# Mutating a minibinder against a Caldilineaceae monooxygenase

The starting design is a 94-residue minibinder of two helices joined by a loop. It lays its second helix against a mostly helical patch on the target, an antibiotic biosynthesis monooxygenase from Caldilineaceae.

Target sequence: MTDRIRMVAEFTVKPENLAAFKRLVGQIVDLVARNEPDALSYEWFFNDDESICTILEVYKDVPAVNAHMANVGPTLYEIMDVAPMTLLHVCGAVPDEMKPTIASMGGTVHTPFAGITREFVAA

Starting design: SSEEEEKREREALIRELERMAREVDKFIRKLERELEKLEALSGGSGSSSSSSSSSGSGGVTIADLIEELKHEIQKAKFLRAVINHIITMLEALN

Predicted starting complex, target first:
């Protein structure tokens, strides 16, 4: 699946902002679940003391990434207001025109090298 | 004509977003210039890093200001990216 775009992101969360952060994450997950059938995976994980939240994201293709930003961009801005985004890796064959936007958000682009993906038996 | 009215409304929104984008760009440039000044003061003094342990004596350190400014720049750049993306999606509907 050479069209897949995968992302790893981190937010660093202070204790006083944790409750607000969790509420906003609940909202963004709900928005993705309702409006983004091509967000194939969208999962948020905490470390032991809940000071770091890691997100693993898989999108069908570039149009799915664009739909994600349109759907949740404002909610992500609210999340960033209570917790800085301390890592963003965008993995896949990213079009050149998207690279400046990714860089402006503090992200880096990582191109495909090697691997396997197992999704469906019928495939 | 309902389709024409919707298109005019989208175009008006695009122009408003473009104005907002230009203001955010100006703000980012201003913050980046301030960051450069602060980093020059911190890095150019040669008193690197050892003074970071003294932040508790009733004052905000230059290092603290740099980190706050970096966070504000990150938020502004993210807002700019969101605005640009919304403009692109609205233009695709026209």
């Amino acid at each position: 699946m050479t069209d897949r775009i995968r992302m790893v992101a981190e937010f660093t969360v202070k204790p006083e902002n944790l409750a607000a952060f969790k509420r906003l994450v609940g909202q963004i997950v709900d928005l993705v679940a309702r409006n983004e059938p091509d967000a194939l995976s969208y999962e948020w994980f905490f470390n032991d003391d809940e000071s770091i939240c890691t997100i693993l994201e898989v999108y069908k293709d570039v149009p799915a990434v664009n739909a994600h930003m349109a759907n949740v961009g404002p909610t992500l801005y609210e999340i960033m207001d209570v917790a800085p985004m301390t890592l963003l890796h965008v993995c896949g064959a990213v079009p050149d025109e998207m690279k400046p936007t990714i860089a402006s958000m503090g992200g880096t682009v990582h191109t495909p090298f090697a691997g396997i993906t197992r999704e469906f038996v019928a495939a | 004509s309902s389709e024409e009215e919707e298109k005019r409304e989208r175009e008006a929104l695009i122009r408003e977003l473009e104005r907002m984008a230009r203001e955010v760009d100006k703000f980012i440039r201003k913050l980046e210039r301030e960051l450069e000044k602060l980093e020059a003061l911190s890095g150019g003094s040669g008193s690197s890093s050892s003074s970071s342990s003294s932040s508790g004596s009733g004052g905000v350190t230059i290092a603290d200001l740099i980190e706050e400014l970096k966070h504000e720049i990150q938020k502004a750049k993210f807002l700019r990216a969101v605005i640009n993306h919304i403009i692109t999606m609205l233009e695709a509907l026209n």

At the center, binder F78 nestles among target M69, L76, Y77, M80 and M105. On one side, binder H71 and Q74 hydrogen-bond to the target's backbone, and binder K75 pairs with target D81. On the other, binder H85 and M89 meet the target between N66 and A70. All structures and outcomes here are computed predictions, untested by experiment.

## 1. L13R

Is the L13R variant a predicted gain or loss for binding?

Seemingly neither; a wash. Position 13 lies on the binder's first helix, where neither leucine nor arginine keeps contact with the target. The starting design remains the running best.

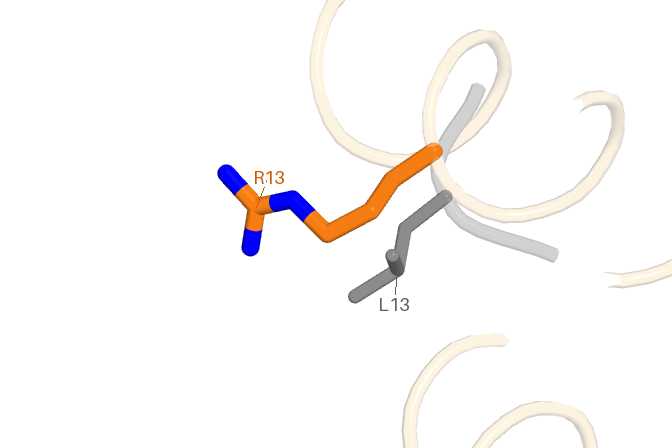
L13R, with the old side chain gray and the new one orange; target residues, blue in close-ups, are too distant to appear. Only one of the repeated predictions is pictured each time, with dashes for its possible hydrogen bonds; the text follows the consensus of the predictions, so the two can differ.

## 2. S50N and I62L

Judge the variant with S50N and I62L: does predicted binding drop?

No, it holds steady. Binder positions 50, in the loop, and 62, in the second helix, make no lasting target contact before or after. Neither mutation is kept.

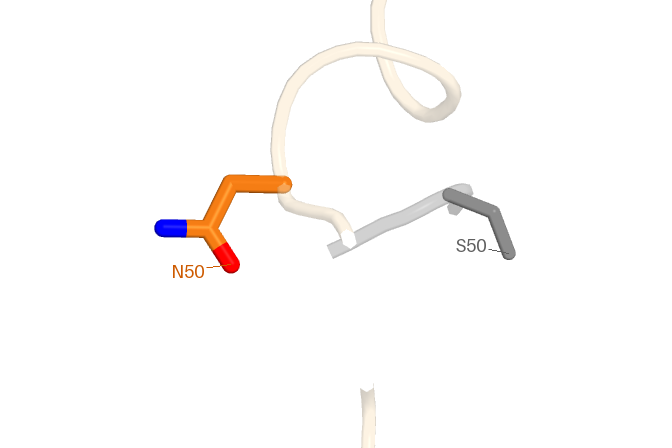
S50N, with the old binder overlaid on the new pose and no target residue nearby.

## 3. K77R

Does K77R weaken or strengthen the binder's modelled grip?

Neither; the grip is essentially unchanged. Arginine rests against target S104 as lysine does, one long, positive side chain standing in for another. Lysine stays.

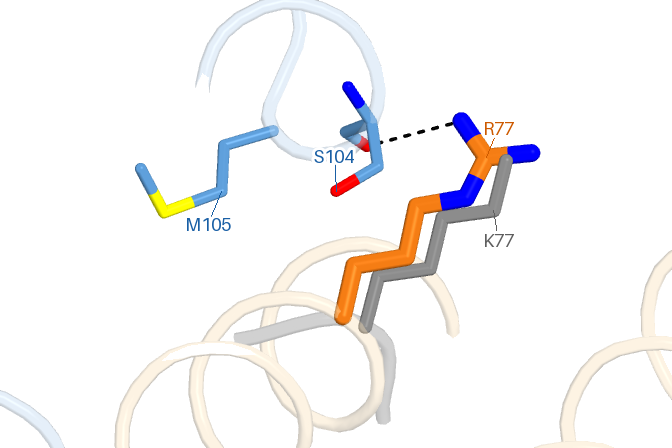
K77R beside target S104 and M105.

## 4. K75N

Would you expect K75N to loosen the binder's hold?

Yes, the predicted hold loosens, and the mutation is dropped. Asparagine is short and neutral, so it cannot reproduce lysine's salt bridge to target D81. That loss is a plausible cause, though the variant cannot be placed reliably on the target.

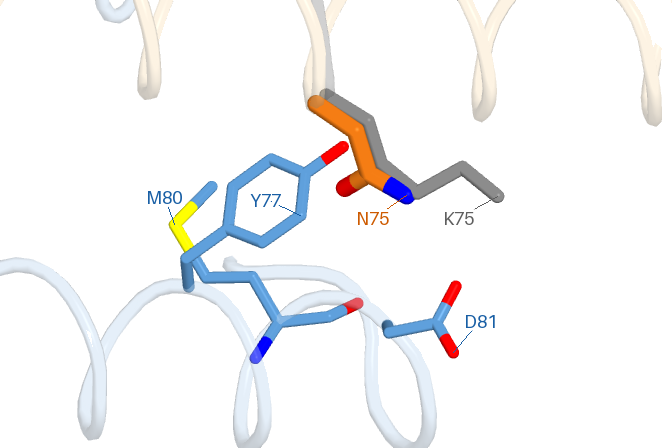
K75N with target Y77, M80 and D81.

## 5. F78D

Is the F78D variant a stronger binder?

No, it is predicted to be weaker, and phenylalanine stays. No dependable binding arrangement emerges. Presumably a small, charged aspartate is a poor substitute for a ring sheltered by the target's methionines, L76 and Y77.

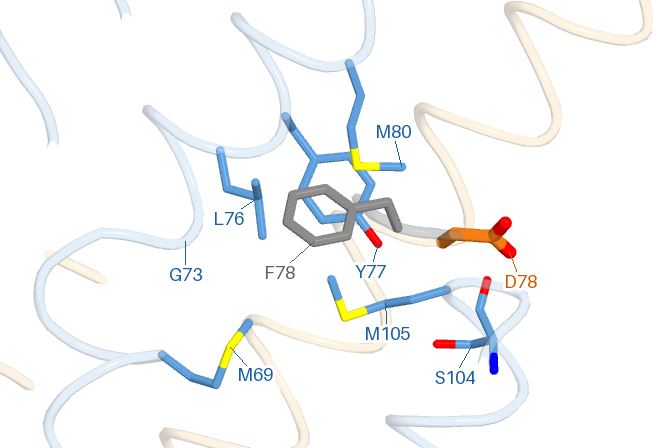
F78D among target M69, L76, Y77, M80 and M105.

## 6. K75P and K77E

Is K75P with K77E something I'd regret ordering?

Probably; predicted binding gets worse, so neither is kept. The variant's placement is uncertain. Proline cannot bridge to target D81 and tends to disrupt helices, while glutamate reverses the charge beside target S104. Either or both could be responsible.

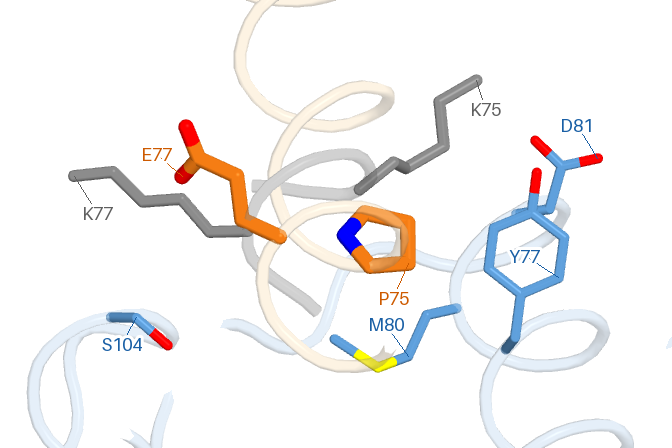
K75P and K77E with target Y77, M80, D81 and S104.

## 7. A81F

In your view, is A81F a gain or a loss for binding?

Seemingly neither, by prediction. Alanine touches target M105, and phenylalanine also reaches target M69 and T101. There appears to be room for a ring, but the added contact brings no clear benefit, and alanine stays.

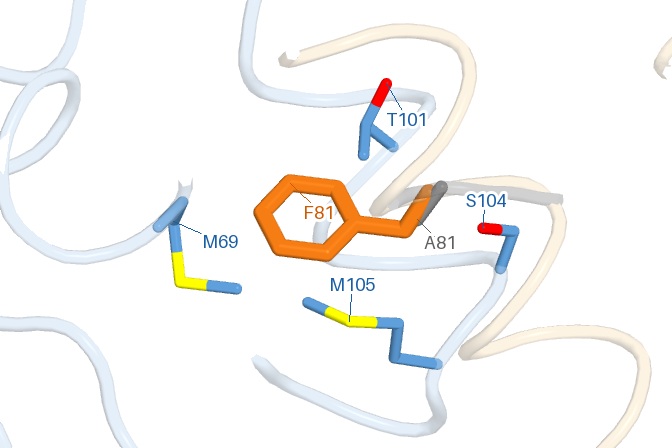
A81F near target M69, T101, S104 and M105.

## 8. F78H

Judge the F78H variant: does computed binding drop?

Yes, it drops, and the mutation is set aside. The modelled complex is too uncertain for its contacts to be read. Histidine keeps a ring but is smaller and more polar, suggesting that this hydrophobic pocket needs more than aromatic character.

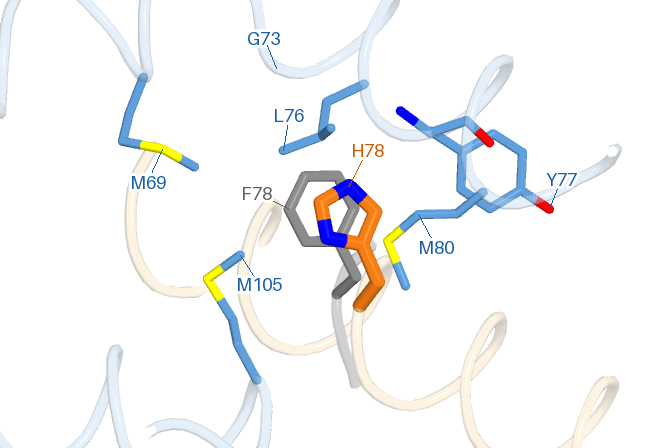
F78H among target M69, L76, Y77, M80 and M105.

## 9. H85S

Could you advise me whether H85S weakens or strengthens the predicted grip?

It strengthens it, and this variant becomes the running best. Histidine hydrogen-bonds to the backbone of target N66. Serine also bonds to that residue and preserves the packing against target N66 and M69, while binder I86 now reaches target A70. The smaller side chain may let the helix settle closer.

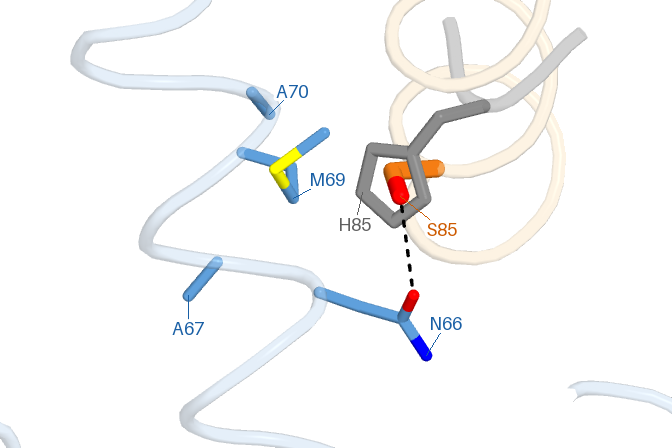
H85S beside target N66, A67, M69 and A70.

## 10. L13R and K77N

Would you expect L13R with K77N to loosen the hold?

No, the pair tightens the modelled hold, and both join the running best. Binder R13 has no lasting target contact. Binder N77 still lies against target S104 and adds a hydrogen bond to its backbone, while binder Q74 gains one to the backbone of target M105. Since L13R alone is neutral in the starting design, K77N is the likelier cause.

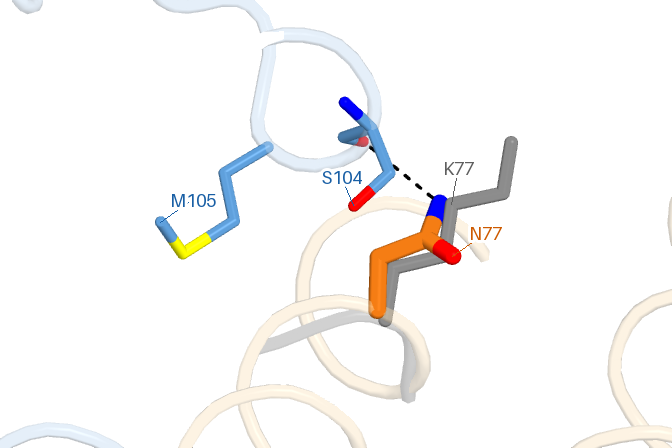
K77N beside target S104 and M105.

## 11. S42A

Is the S42A variant a stronger binder?

No, it is predicted to bind about as well. Neither side chain at this position on the binder's first helix engages the target, and serine stays.

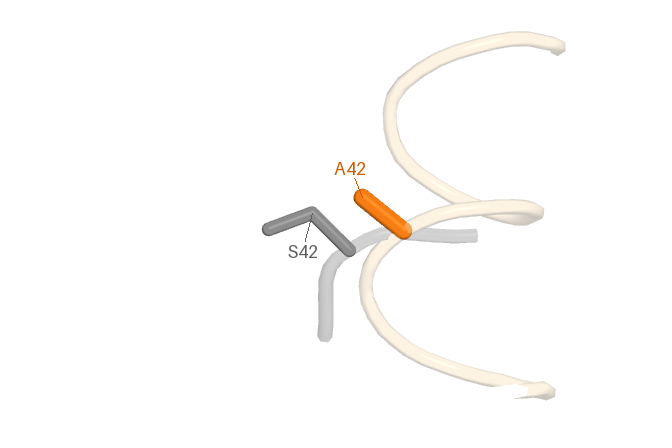
S42A, with no target residue close enough to show.

## 12. N77L

Is N77L something I'd regret ordering, binding-wise?

Probably; computed binding gets worse, so asparagine stays. Leucine still touches target S104, but its side chain cannot hydrogen-bond to the backbone there. The bond from binder Q74 to target M105 also disappears. This site seems to reward hydrogen bonding over contact alone.

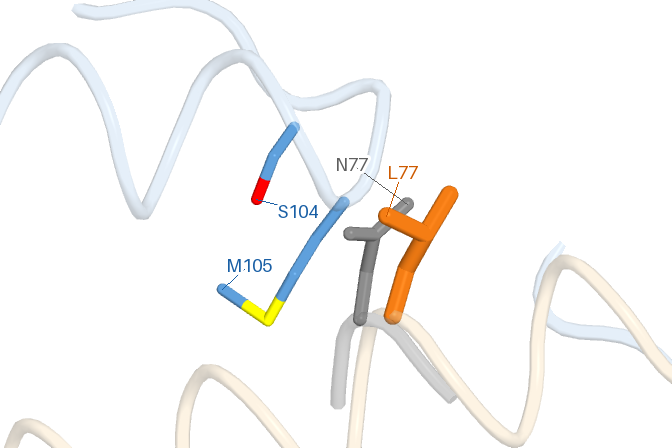
N77L beside target S104 and M105.

## 13. V82S

Is V82S a gain or a loss for predicted binding?

Seemingly a wash, and valine stays. Serine trades packing against target G73 for a hydrogen bond to the backbone of target M69. Binder Q74 and S85 gain packing against target M105 and A70, respectively, while binder F78, A81 and N84 lose their respective contacts with target Y77, M105 and T101. The changes may cancel.

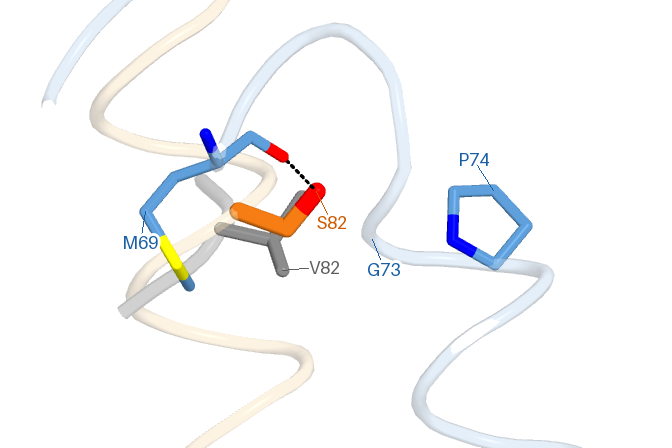
V82S near target M69, G73 and P74.

## 14. S85R

Judge the S85R variant: does binding to the target drop?

Yes, predicted binding drops steeply, and serine stays. Arginine retains the contacts with target N66 and M69 and even adds a salt bridge to target E97. However, binder A81, N84 and T88 lose touch with target M105, T101 and N66, respectively. Its bulk may push the helix away, consistent with serine also outdoing histidine.

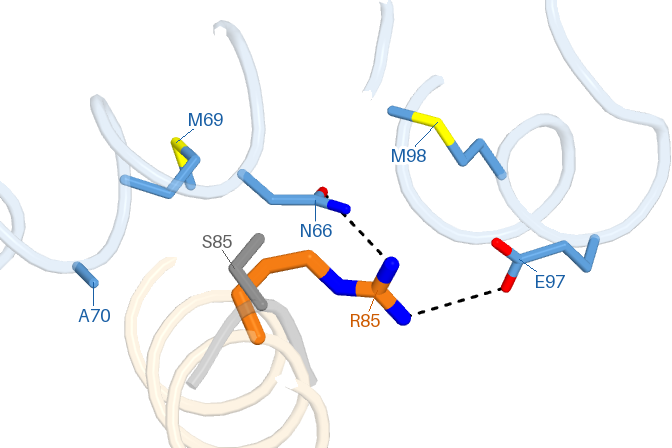
S85R with target N66, M69, A70, E97 and M98.

## 15. A81D

Does A81D weaken or strengthen the computed grip?

It weakens it, so alanine stays. Aspartate touches target T101 instead of M105. Binder N84 loses its bond to target T101, and binder S85 and M89 stop packing against target N66, although S85 gains target A70. Since bulky phenylalanine is tolerated here, the likely problem is charge beside the target's methionines.

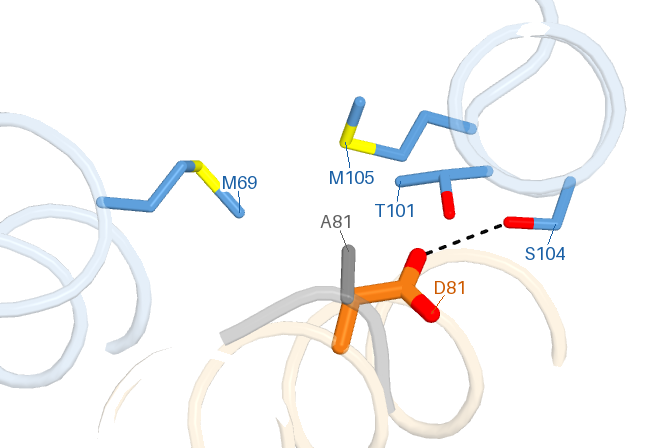
A81D near target M69, T101, S104 and M105.

## 16. F78W

Would you expect F78W to loosen the binder's hold?

Yes, the modelled hold loosens, and phenylalanine stays. Tryptophan reaches target M85 but gives up target G73 and Y77. The hydrogen bonds from binder Q74 to target M105 and from binder N84 to target T101 also vanish. The larger ring probably fits only by shifting its neighbors.

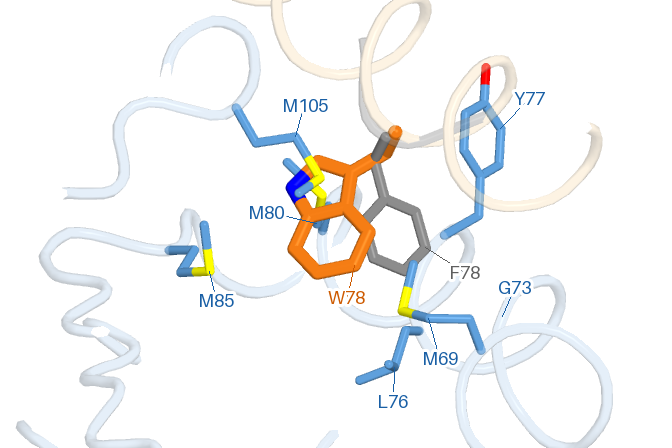
F78W among target M69, L76, Y77, M80, M85 and M105.

## 17. Q74D

Is the Q74D variant a stronger binder?

No, it is expected to be weaker and is not kept. Glutamine lies against target M80 and bonds to the backbones of target M85 and M105, whereas aspartate only grazes M80. It is probably too short to span those partners, and its charge may be unwelcome.

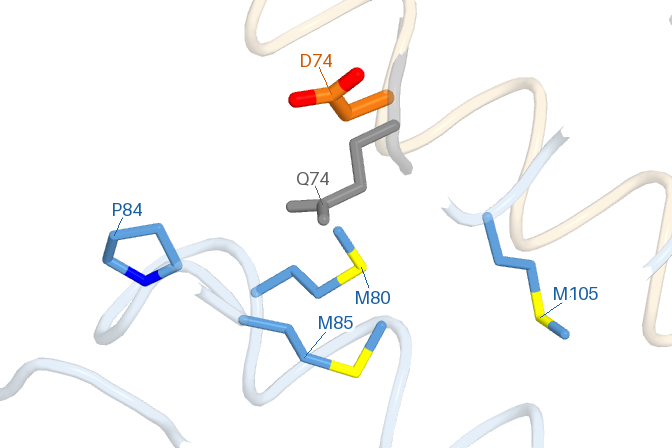
Q74D with target M80, P84, M85 and M105.

## 18. M89V

Is M89V something I'd regret ordering?

No, it improves predicted binding and joins the running best. Methionine touches target N66 and A67, valine touches only N66, and binder N84 loses its bond to target T101. These contacts do not explain the gain, though a compact side chain may cost less to immobilize.

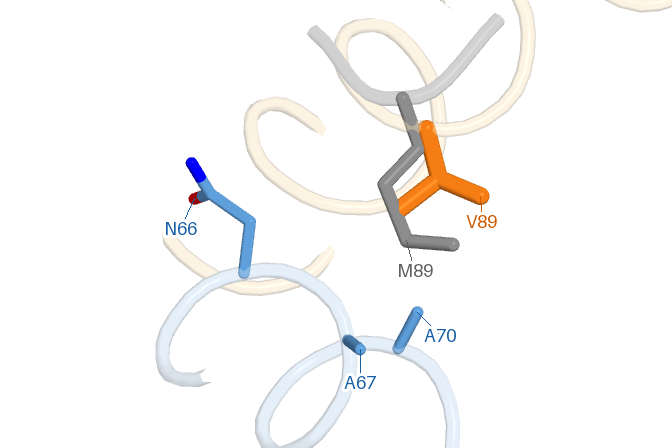
M89V beside target N66, A67 and A70.

## 19. R22K

Would you call R22K a predicted gain or loss for binding?

Seemingly neither. The swap preserves a positive charge on the binder's first helix, with no persistent target contact either way. Arginine stays.

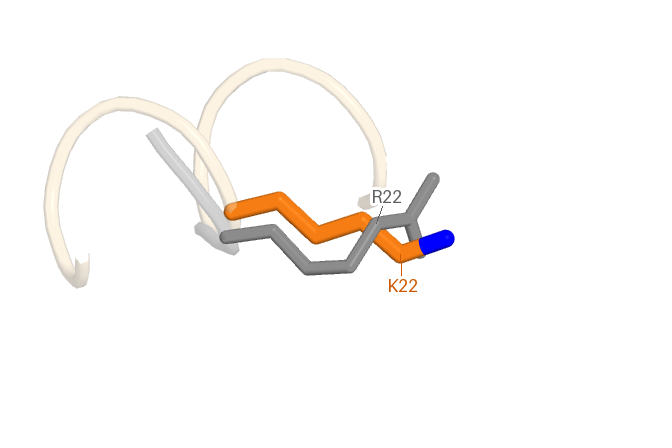
R22K, with no target residue within drawing distance.

## What this target wants from a binder

The best design overall is variant 18, which carries L13R, K77N, H85S and M89V. It is predicted to bind far better than the starting design, with a confidently modelled interface.

Final design: SSEEEEKREREARIRELERMAREVDKFIRKLERELEKLEALSGGSGSSSSSSSSSGSGGVTIADLIEELKHEIQKANFLRAVINSIITVLEALN

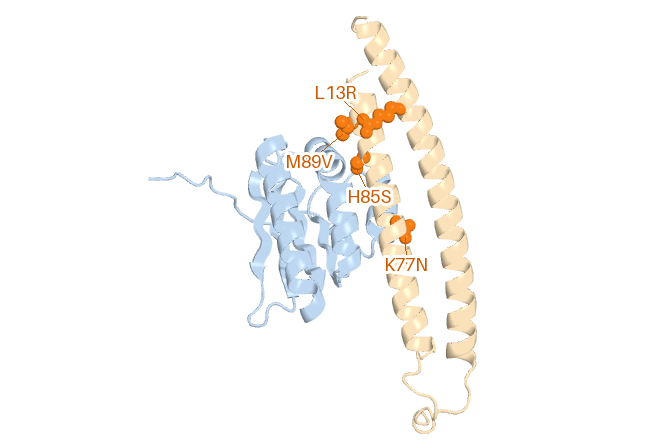
The final complex, with the target pale blue, the binder pale orange and side chains that differ from the start as orange spheres.

The predictions favor a helix anchored by phenylalanine at binder position 78, in the pocket lined by target M69, L76, Y77, M80 and M105. Aspartate, histidine and tryptophan all fare worse there. Around that anchor they favor well-placed polar groups on the binder: Q74 and N77 for the target's backbone, and K75 for target D81. Near target N66 they favor compact side chains, with serine at binder position 85 and valine at 89.

Binder position 81 accepts alanine or phenylalanine, position 82 accepts valine or serine, and the mutations tried away from the interface make little difference. The predictions argue against aspartate at binder positions 74 and 81, leucine at 77, removal of the lysine at 75 and, especially, arginine at 85.